# Editing an antibody Fv against a DUF3551 domain-containing protein

The target is a DUF3551 domain-containing protein from Burkholderiales: MKRAFWSLVARPLLLASTLATTVVSAGTCPGMPDSQIPAACQSKATAMSQAAYTTVYNAVIQSCAPSGAPNCPYYADQEATKVKNSVYATQYNQCISSGGPC

The starting binder is an antibody Fv: VH: EVQLVESGGGLVQPGGSLRLSCAASGFTFSDYFMTWVRQAPGKGLEWVSVIFSSGRTYYADSVKGRFTISRHNSKNTLFLQMNSLRAEDTAVYYCARGTKKFAFDVWGQGTTVTVSS VL: DIQMTQSPSSLSASVGDRVTITCRASQSIESYLNWYQQKPGKAPKLLIFAASSLATGAPSRFSGSGSGTDFTLTISSLQPEDFATYYCQQSYNFLPVTFGQGTKLEIK

In silico complex, binder last:
């Protein structure tokens, strides 16, 4: 099992993304009532978290399957789910704090 | 008392559809991957499908495209939608709970599906 | 896919006998091997997981051994309630899950 390799490869360095989010967080979407903001933020966070799931799942499969390790799909699903849940929480909260997805 | 109870089996014509249910109790359903295993009369065990706690699914080649596994974690229920049924799908269908050691430690009693003209 | 072959397909034994059932995998599965007991009209019941670990509620007369490709289920002293069909199952490549064809243990 290449668990030590996985730990070394999965380092998050996202300094550029924090600068991008501050540029995007310029208030509420034009024409969106405040009552619609939670649903809009849920929709954005869902889409971003699903994309993160797919990216991590495929990355773990690509590194795990050639190693001959057993049960790679199960472990890929576990890691991708952890990232998905983290991305959802972060993106939803940032969207709410910014007054909407725009 | 960990328990799984299947329902929804019956007699159906070839090309027909059935939906099986598996009610779970006595454990945190959302923490476990769940599976369907079938056994044709007088035959051994055959894996059908698995669903992870995330909702990701996999199917045996013999049922791919015809069967859909799903789960409602808040209702502690596993499902198997079976479409385009064939005579070779005749079997007792068991739901089972998967462990982190990749064993099936809890099984339902089974529900019988008969596909016949 | 990993093929699982059990031997024998059936056997007859007397109460008190020591019984051995074997299972062979088509490739190494390390210790990712489970054993199940199934009585007529009943669901399978987990007996052994990870080749040699006794499942909760399984009698201590059951033991498992082996690694790689060759595995053994042993019943040290056969009891009347042990007459059943036994299945091995590999969990090395969980997708697909594969089972042995079964070994029917009958009363002599």
């Amino acid at each position: 099992m290449k668990r030590a390799f996985w730990s070394l490869v999965a380092r998050p360095l996202l300094l550029a993304s924090t600068l991008a989010t501050t540029v995007v967080s310029a208030g509420t979407c034009p024409g969106m009532p405040d009552s619609q903001i939670p649903a809009a933020c849920q929709s954005k966070a869902t889409a971003m978290s699903q994309a993160a799931y797919t990216t991590v799942y495929n990355a773990v499969i690509q590194s795990c399957a050639p190693s001959g390790a057993p049960n790679c799909p199960y472990y890929a699903d576990q890691e991708a789910t952890k990232v998905k849940n983290s991305v959802y929480a972060t993106q939803y909260n940032q969207c709410i704090s910014s007054g909407g997805p725009c | 008392e960990v328990q799984l109870v299947e329902s929804g089996g019956g007699l159906v014509q070839p090309g027909g559809s059935l939906r099986l249910s598996c009610a779970a109790s006595g454990f945190t359903f959302s923490d476990y991957f769940m599976t369907w295993v079938r056994q044709a009369p007088g035959k051994g065990l055959e894996w059908v499908s698995v669903i992870f706690s995330s909702g990701r699914t996999y199917y045996a080649d013999s049922v791919k495209g015809r069967f859909t596994i799903s789960r409602h974690n808040s209702k502690n229920t596993l499902f198997l939608q079976m479409n385009s049924l064939r005579a070779e799908d005749t079997a007792v269908y068991y739901c089972a709970r998967g462990t982190k050691k990749f064993a099936f430690d809890v099984w339902g009693q089974g529900t019988t599906v008969t596909v016949s003209s | 896919d990993i093929q699982m072959t059990q031997s024998p397909s059936s056997l007859s034994a007397s109460v008190g006998d020591r019984v051995t059932i074997t299972c062979r995998a088509s490739q190494s599965i390390e210790s990712y091997l489970n054993w199940y007991q199934q009585k007529p009209g009943k669901a399978p019941k987990l007996l052994i997981f990870a080749a040699s670990s006794l499942a909760t509620g399984a009698p201590s007369r059951f033991s498992g051994s082996g690694s790689g490709t060759d595995f053994t289920l042993t019943i040290s002293s056969l009891q009347p309630e042990d007459f059943a069909t036994y299945y091995c199952q590999q969990s090395y490549n969980f997708l697909p899950v594969t089972f042995g064809q079964g070994t029917k243990l009958e009363i002599k």

The site consists of a loop carrying target Pro70 and Asn71, and a helical surface that includes Tyr53, Tyr57, Pro73, Tyr74, Tyr75 and Asp77. The light chain mainly holds the loop, while the heavy chain covers the helical surface. Numbering is sequential along each chain and follows no antibody scheme.

All structures and outcomes here are computed, and none has been tested experimentally. Each design is built on and compared with the template, the best design so far.

## Tryptophan in place of heavy-chain Phe102

With tryptophan in place of heavy-chain Phe102, predicted affinity for the target decreases sharply. The CDR-H3 phenylalanine rests against target Asn71, Tyr74 and Tyr75, whereas the variant has no reliable pose. The larger indole may not fit between the target's loop and helix.

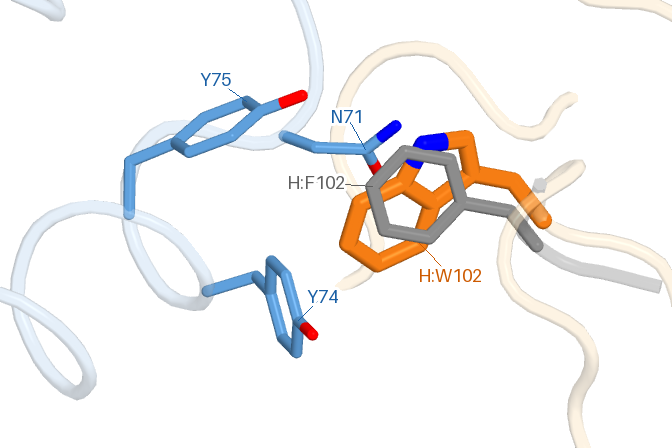
Tryptophan (new side chain, orange) in place of heavy-chain Phe102 (old side chain, gray), with target Asn71, Tyr74 and Tyr75 in blue. Dashes in these pictures mark polar contacts in a single prediction; the discussion ignores those that don't recur across predictions.

## Isoleucine in place of light-chain Phe94

Were the binder to take on isoleucine in place of light-chain Phe94, the predicted result would be improved binding. Both CDR-L3 residues lie against target Asn71 and hydrogen-bond to it through their backbone. Light-chain Tyr92 actually loses its hydrogen bond to the backbone of target Gly68 and its backbone-to-backbone bond with Asn71, so the contacts do not explain the gain. This design becomes the template.

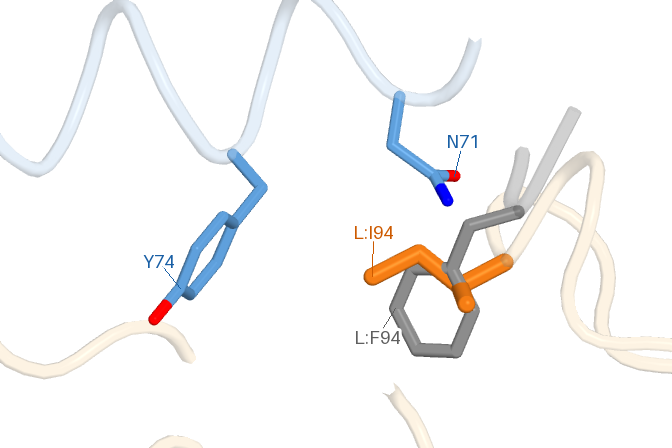
Isoleucine in place of light-chain Phe94, with target Asn71 and Tyr74.

## Histidine in place of heavy-chain Ser54

Predicted affinity with histidine in place of heavy-chain Ser54 goes down steeply. In the template, this CDR-H2 serine nestles against target Tyr53 and hydrogen-bonds to both Tyr53 and Asp77. Histidine gives up these interactions and leans on target Thr81. Its ring is probably too large for a spot that suits a small hydroxyl.

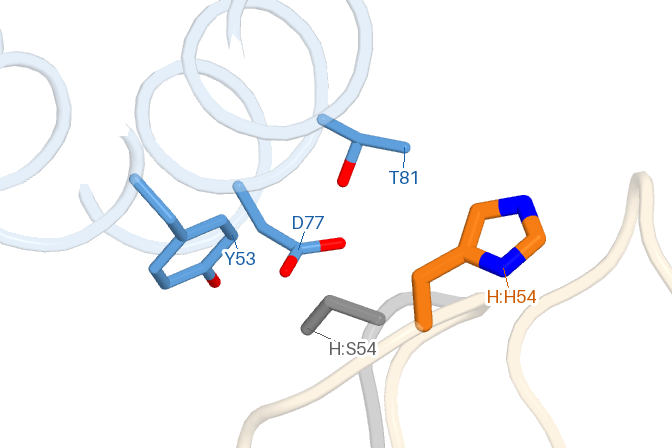
Histidine in place of heavy-chain Ser54, with target Tyr53, Asp77 and Thr81.

## Asparagine in place of light-chain Ser91

With asparagine in place of light-chain Ser91, modelled binding is greatly diminished, and the binder cannot be placed with confidence. The serine hydrogen-bonds to target Asn71 through its backbone. Asparagine has the same backbone atoms, so the trouble may be that a larger side chain disturbs the shape of CDR-L3.

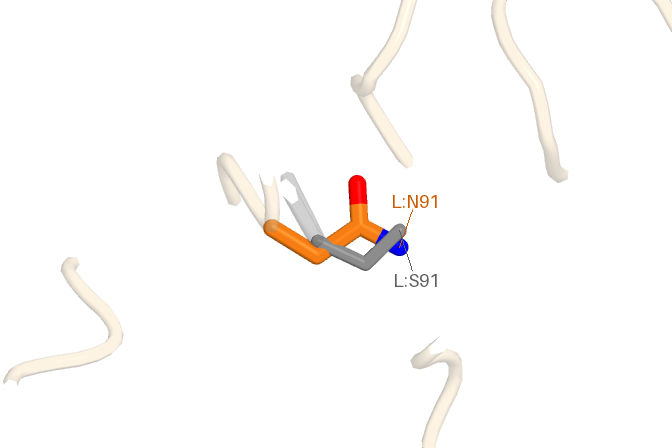
Asparagine in place of light-chain Ser91, with no target residue near enough to show.

## Leucine in place of heavy-chain Ser53

Leucine in place of heavy-chain Ser53 appears beneficial to predicted binding. The serine only grazes target Asp77, Gln78 and Thr81. Leucine settles against Gln78, and the backbones of heavy-chain residues 53 and 54 both gain hydrogen bonds to Asp77. Even a polar residue like glutamine offers methylene groups to pack against, and this packing may seat CDR-H2 more snugly. The leucine joins light-chain Ile94 in the template.

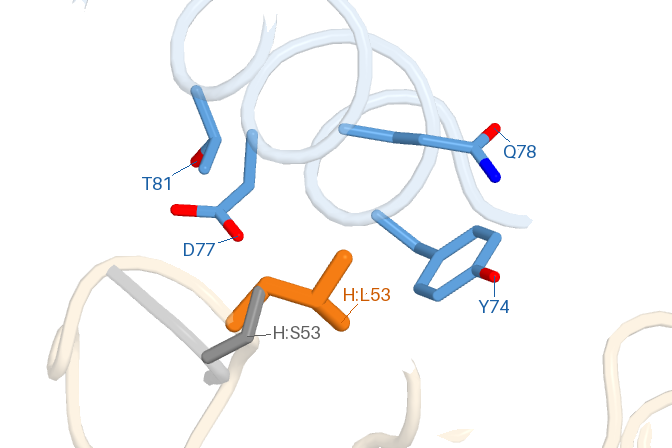
Leucine in place of heavy-chain Ser53, with target Tyr74, Asp77, Gln78 and Thr81.

## Methionine in place of heavy-chain Arg56

The variant with methionine in place of heavy-chain Arg56 is predicted to bind much less strongly. The CDR-H2 arginine lies along target Tyr57 and hydrogen-bonds to target Tyr53. Methionine keeps the Tyr57 contact but has no side-chain donor, suggesting that arginine's charged, hydrogen-bonding tip matters.

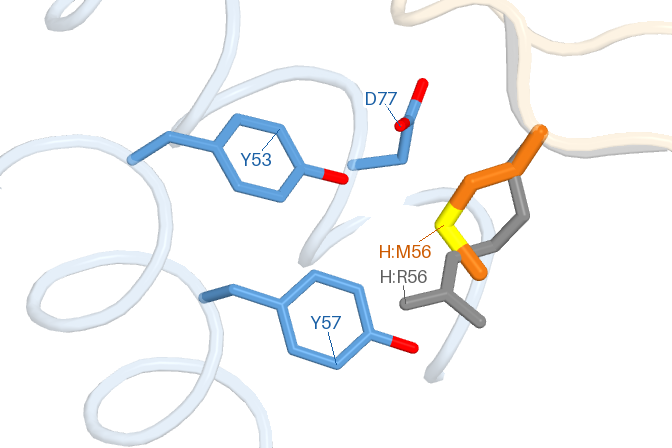
Methionine in place of heavy-chain Arg56, with target Tyr53, Tyr57 and Asp77 and the old binder overlaid on the new pose.

## Tryptophan in place of light-chain Ser91

With tryptophan in place of light-chain Ser91, computed affinity decreases greatly. No dependable pose emerges, so the backbone hydrogen bond to target Asn71 can no longer be traced. A polar amide and a bulky aromatic now fare alike here, which points to limited room.

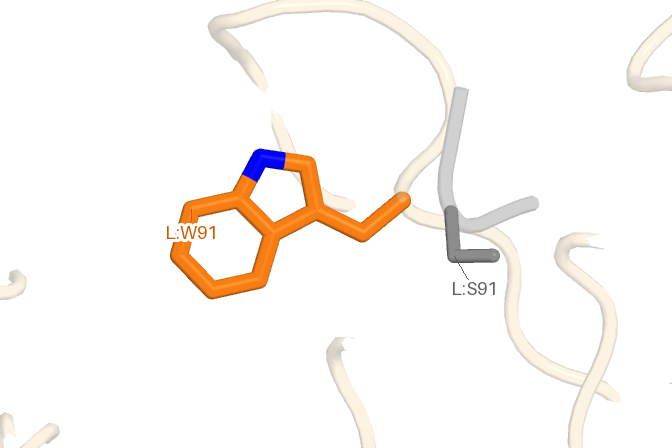
Tryptophan in place of light-chain Ser91, with no target residue close enough to draw.

## Serine in place of heavy-chain Arg56

Serine in place of heavy-chain Arg56 would bring a large predicted loss of binding. The pose becomes uncertain. Serine can hydrogen-bond, but it is probably too short either to reach target Tyr53 or to cover Tyr57 as arginine does.

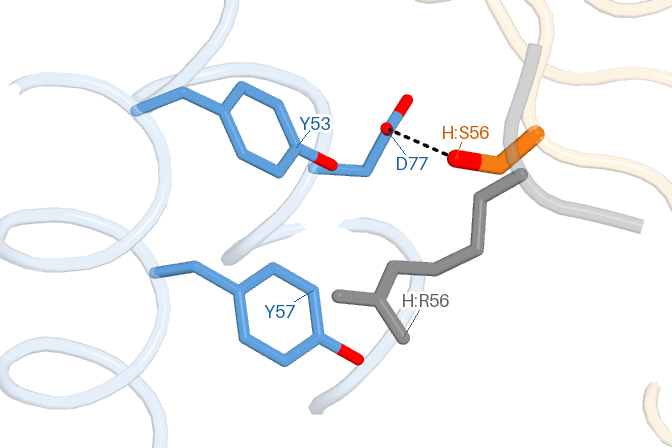
Serine in place of heavy-chain Arg56, with target Tyr53, Tyr57 and Asp77.

## Histidine in place of heavy-chain Phe52

Predicted affinity with histidine in place of heavy-chain Phe52 goes far down. The CDR-H2 phenylalanine spreads across target Pro73, Tyr74 and Asp77, while the variant lacks a trustworthy pose. Histidine is also aromatic, but its smaller, more polar ring is likely a poorer partner for the proline and tyrosine rings.

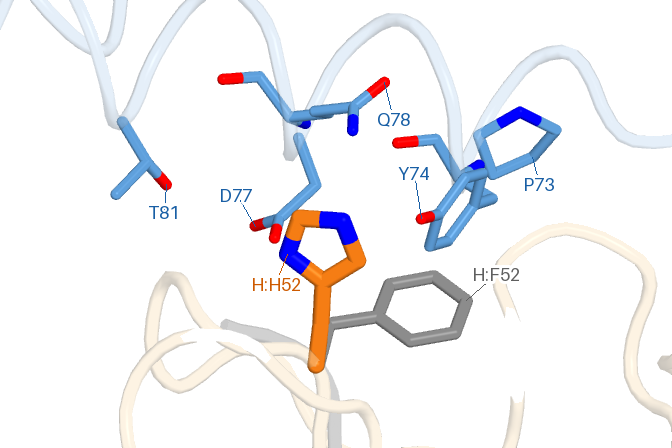
Histidine in place of heavy-chain Phe52, overlaid on the template's pose, with target Pro73, Tyr74, Asp77, Gln78 and Thr81.

## Leucine in place of heavy-chain Phe102

With leucine in place of heavy-chain Phe102, predicted binding is roughly preserved. Leucine keeps the contact with target Tyr74 but not those with Asn71 and Tyr75. Light-chain Ile94 now also reaches Tyr74, perhaps compensating. Alongside the tryptophan result, this suggests that position 102 accepts a smaller hydrophobic group more readily than a larger one. The template keeps phenylalanine.

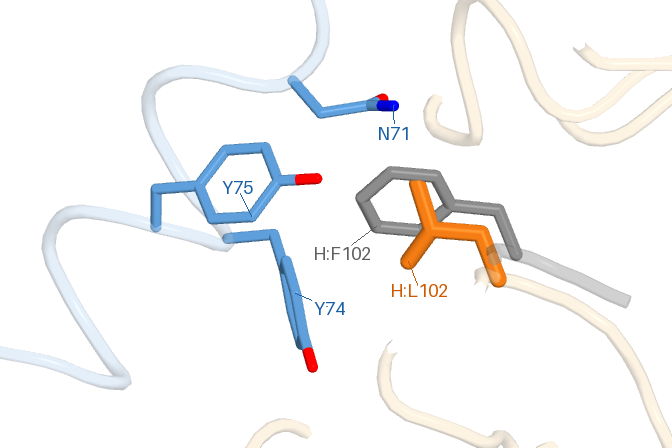
Leucine in place of heavy-chain Phe102, with target Asn71, Tyr74 and Tyr75.

## Valine in place of heavy-chain Phe52

Valine in place of heavy-chain Phe52 appears highly detrimental to modelled binding. As with histidine, no convincing pose is found. Valine is nonpolar but short, so spanning target Pro73, Tyr74 and Asp77 seems to require breadth as well as hydrophobicity.

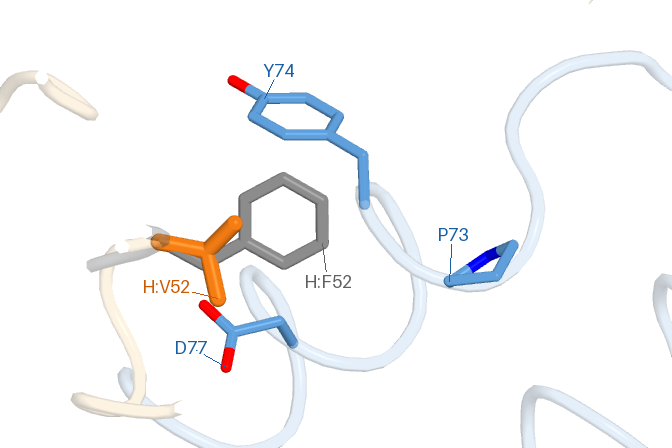
Valine in place of heavy-chain Phe52, overlaid on the template's pose, with target Pro73, Tyr74 and Asp77.

## Serine in place of heavy-chain Thr57

The variant with serine in place of heavy-chain Thr57 is expected to bind more strongly. Neither residue touches the target consistently, so the contacts offer no explanation. Removing a methyl group might subtly adjust CDR-H2, but that is conjecture. The serine enters the template, alongside heavy-chain Leu53 and light-chain Ile94.

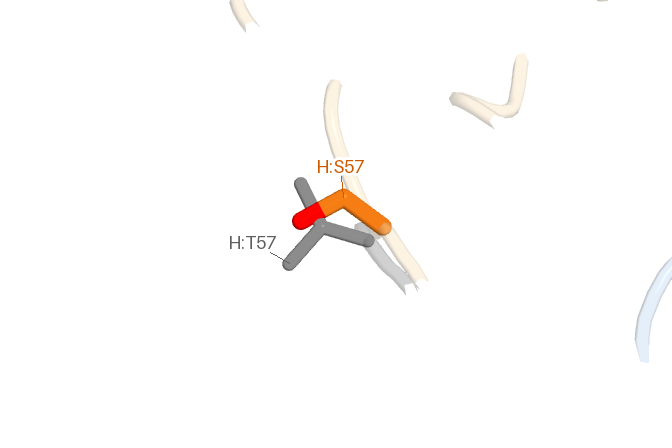
Serine in place of heavy-chain Thr57, with no target residue near enough to show.

## Methionine in place of heavy-chain Arg56, alongside Ser57

With methionine in place of heavy-chain Arg56 on the updated template, predicted affinity decreases. Methionine again retains the packing against target Tyr57 and forfeits the hydrogen bond to target Tyr53. The penalty is smaller than before, but the same direction on both templates supports a role for that bond.

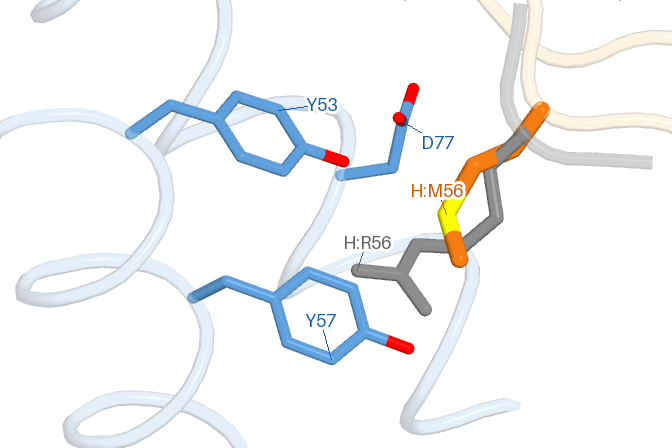
Methionine in place of heavy-chain Arg56, with target Tyr53, Tyr57 and Asp77.

## Valine in place of light-chain Leu95

Were the binder to take on valine in place of light-chain Leu95, the computed result would be a loss of binding. The CDR-L3 leucine touches target Pro73, which the shorter valine no longer steadily reaches. Heavy-chain Leu53 also loses its packing against target Gln78 and Thr81.

There are gains: heavy-chain Tyr58 meets Pro73 and hydrogen-bonds to target Tyr57, and light-chain Tyr92 bonds to the backbone of target Gly68. These apparently do not make up for the lost packing.

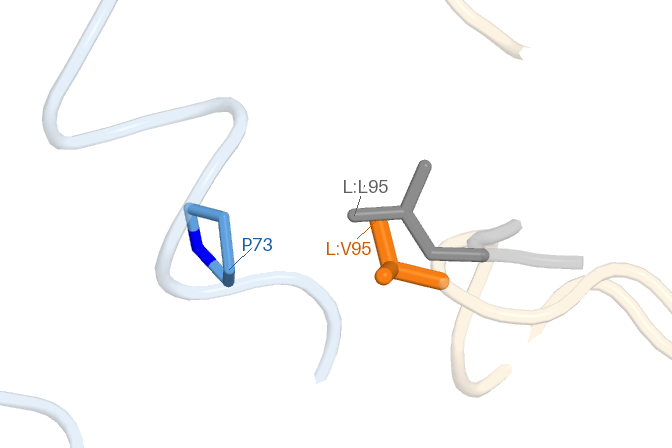
Valine in place of light-chain Leu95, with target Pro73.

## Aspartate in place of heavy-chain Ser54

Predicted affinity with aspartate in place of heavy-chain Ser54 drops sharply, and the variant has no well-defined pose. Serine sits against target Tyr53 and hydrogen-bonds to it, while engaging Asp77 through both side chain and backbone. Aspartate adds bulk, as histidine does, and would also put a negative charge beside Asp77, where repulsion is likely.

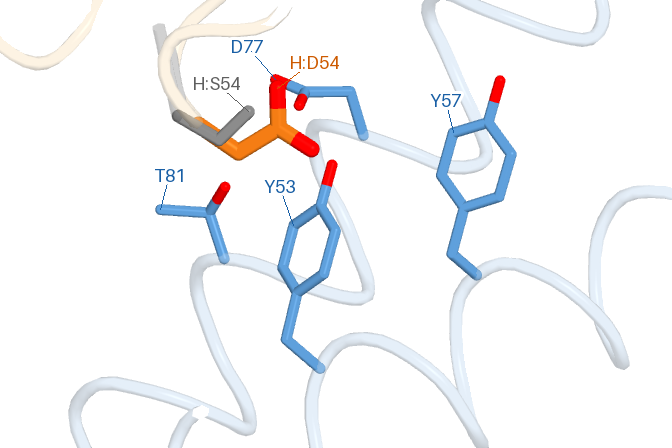
Aspartate in place of heavy-chain Ser54, overlaid on the template's pose, with target Tyr53, Tyr57, Asp77 and Thr81.

## Tyrosine in place of heavy-chain Leu53

With tyrosine in place of heavy-chain Leu53, predicted binding is severely diminished. Tyrosine keeps leucine's backbone hydrogen bond to target Asp77 and its packing against Gln78 and Thr81, and adds both packing and a hydrogen bond with Tyr74. Heavy-chain Tyr58 and the backbone of light-chain Tyr92 also gain hydrogen bonds, to target Tyr57 and Asn71 respectively. These contacts do not account for the loss, though the larger ring may fit only with strain.

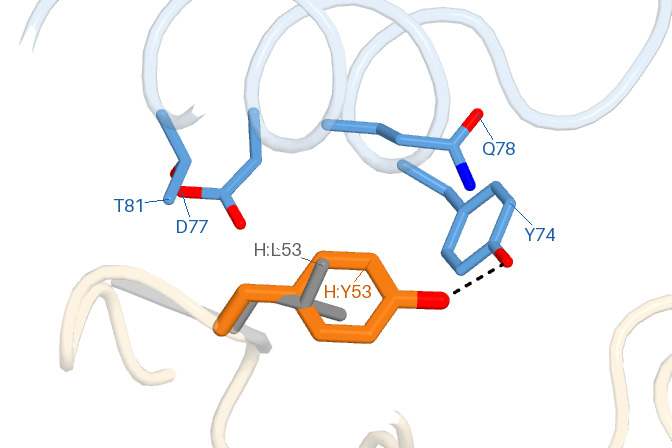
Tyrosine in place of heavy-chain Leu53, with target Tyr74, Asp77, Gln78 and Thr81.

## Valine in place of light-chain Ile94

Valine in place of light-chain Ile94 appears detrimental to computed binding. Both residues pack against target Asn71 and bond to it through their backbone, and light-chain Tyr92 even gains a backbone hydrogen bond to Asn71. The contacts leave the decline unexplained. Isoleucine may simply be the best-fitting size, between valine and phenylalanine.

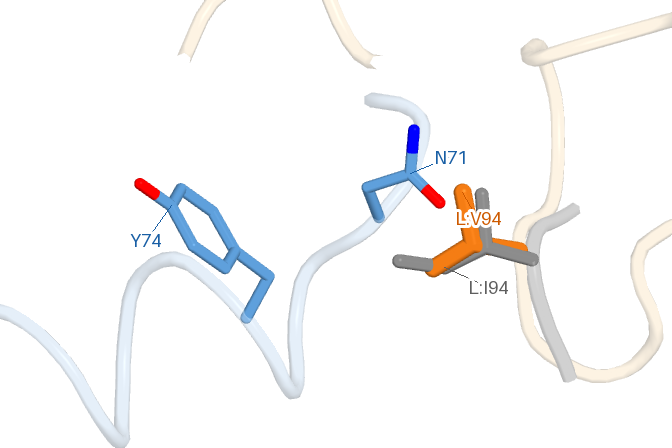
Valine in place of light-chain Ile94, with target Asn71 and Tyr74.

## The best design

The best design carries isoleucine in place of light-chain Phe94, leucine in place of heavy-chain Ser53 and serine in place of heavy-chain Thr57. It is predicted to bind far better than the starting Fv, and its interface is modelled with confidence.

Its sequence is: VH: EVQLVESGGGLVQPGGSLRLSCAASGFTFSDYFMTWVRQAPGKGLEWVSVIFLSGRSYYADSVKGRFTISRHNSKNTLFLQMNSLRAEDTAVYYCARGTKKFAFDVWGQGTTVTVSS VL: DIQMTQSPSSLSASVGDRVTITCRASQSIESYLNWYQQKPGKAPKLLIFAASSLATGAPSRFSGSGSGTDFTLTISSLQPEDFATYYCQQSYNILPVTFGQGTKLEIK

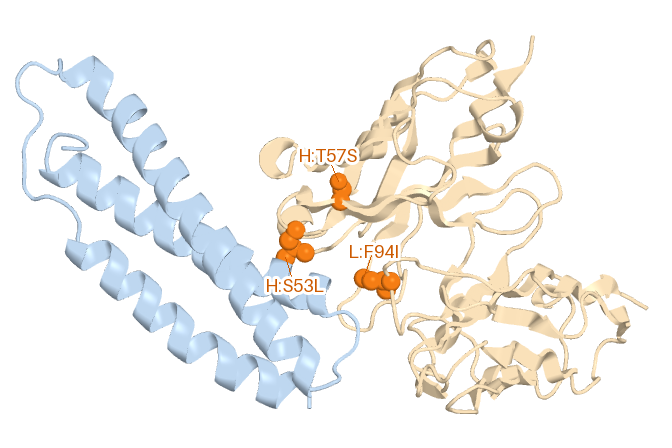
The final complex, with the target in pale blue, the binder in pale orange and side chains that differ from the start as orange spheres.

## What this target wants from a binder

On the helical surface, the predictions favor a broad nonpolar ring at heavy-chain 52, across target Pro73 and Tyr74, and leucine at heavy-chain 53, against Gln78 and Thr81. They favor a small hydroxyl at heavy-chain 54, between target Tyr53 and Asp77, and arginine at heavy-chain 56, which both covers target Tyr57 and bonds to Tyr53. Heavy-chain 102 takes phenylalanine or leucine against Tyr74. Serine is preferred to threonine at heavy-chain 57, for no evident reason.

At the target's loop, Asn71 is held by backbone hydrogen bonds from CDR-L3. Here the predictions favor serine at light-chain 91 and isoleucine at 94, with leucine at 95 reaching to target Pro73. Other contacts go untested: heavy-chain Phe33 meets target Tyr74, light-chain Tyr32 and Tyr92 meet Pro70, and in the best design Tyr32 also packs against and hydrogen-bonds to target Lys2.

The predictions disfavor enlarging light-chain Ser91 or heavy-chain Leu53, Ser54 and Phe102, and placing negative charge beside target Asp77. They also disfavor shortening light-chain Ile94 and Leu95, shrinking heavy-chain Phe52, or removing the tip of heavy-chain Arg56. Overall, they seem to reward side chains of the appropriate size more dependably than added hydrogen bonds.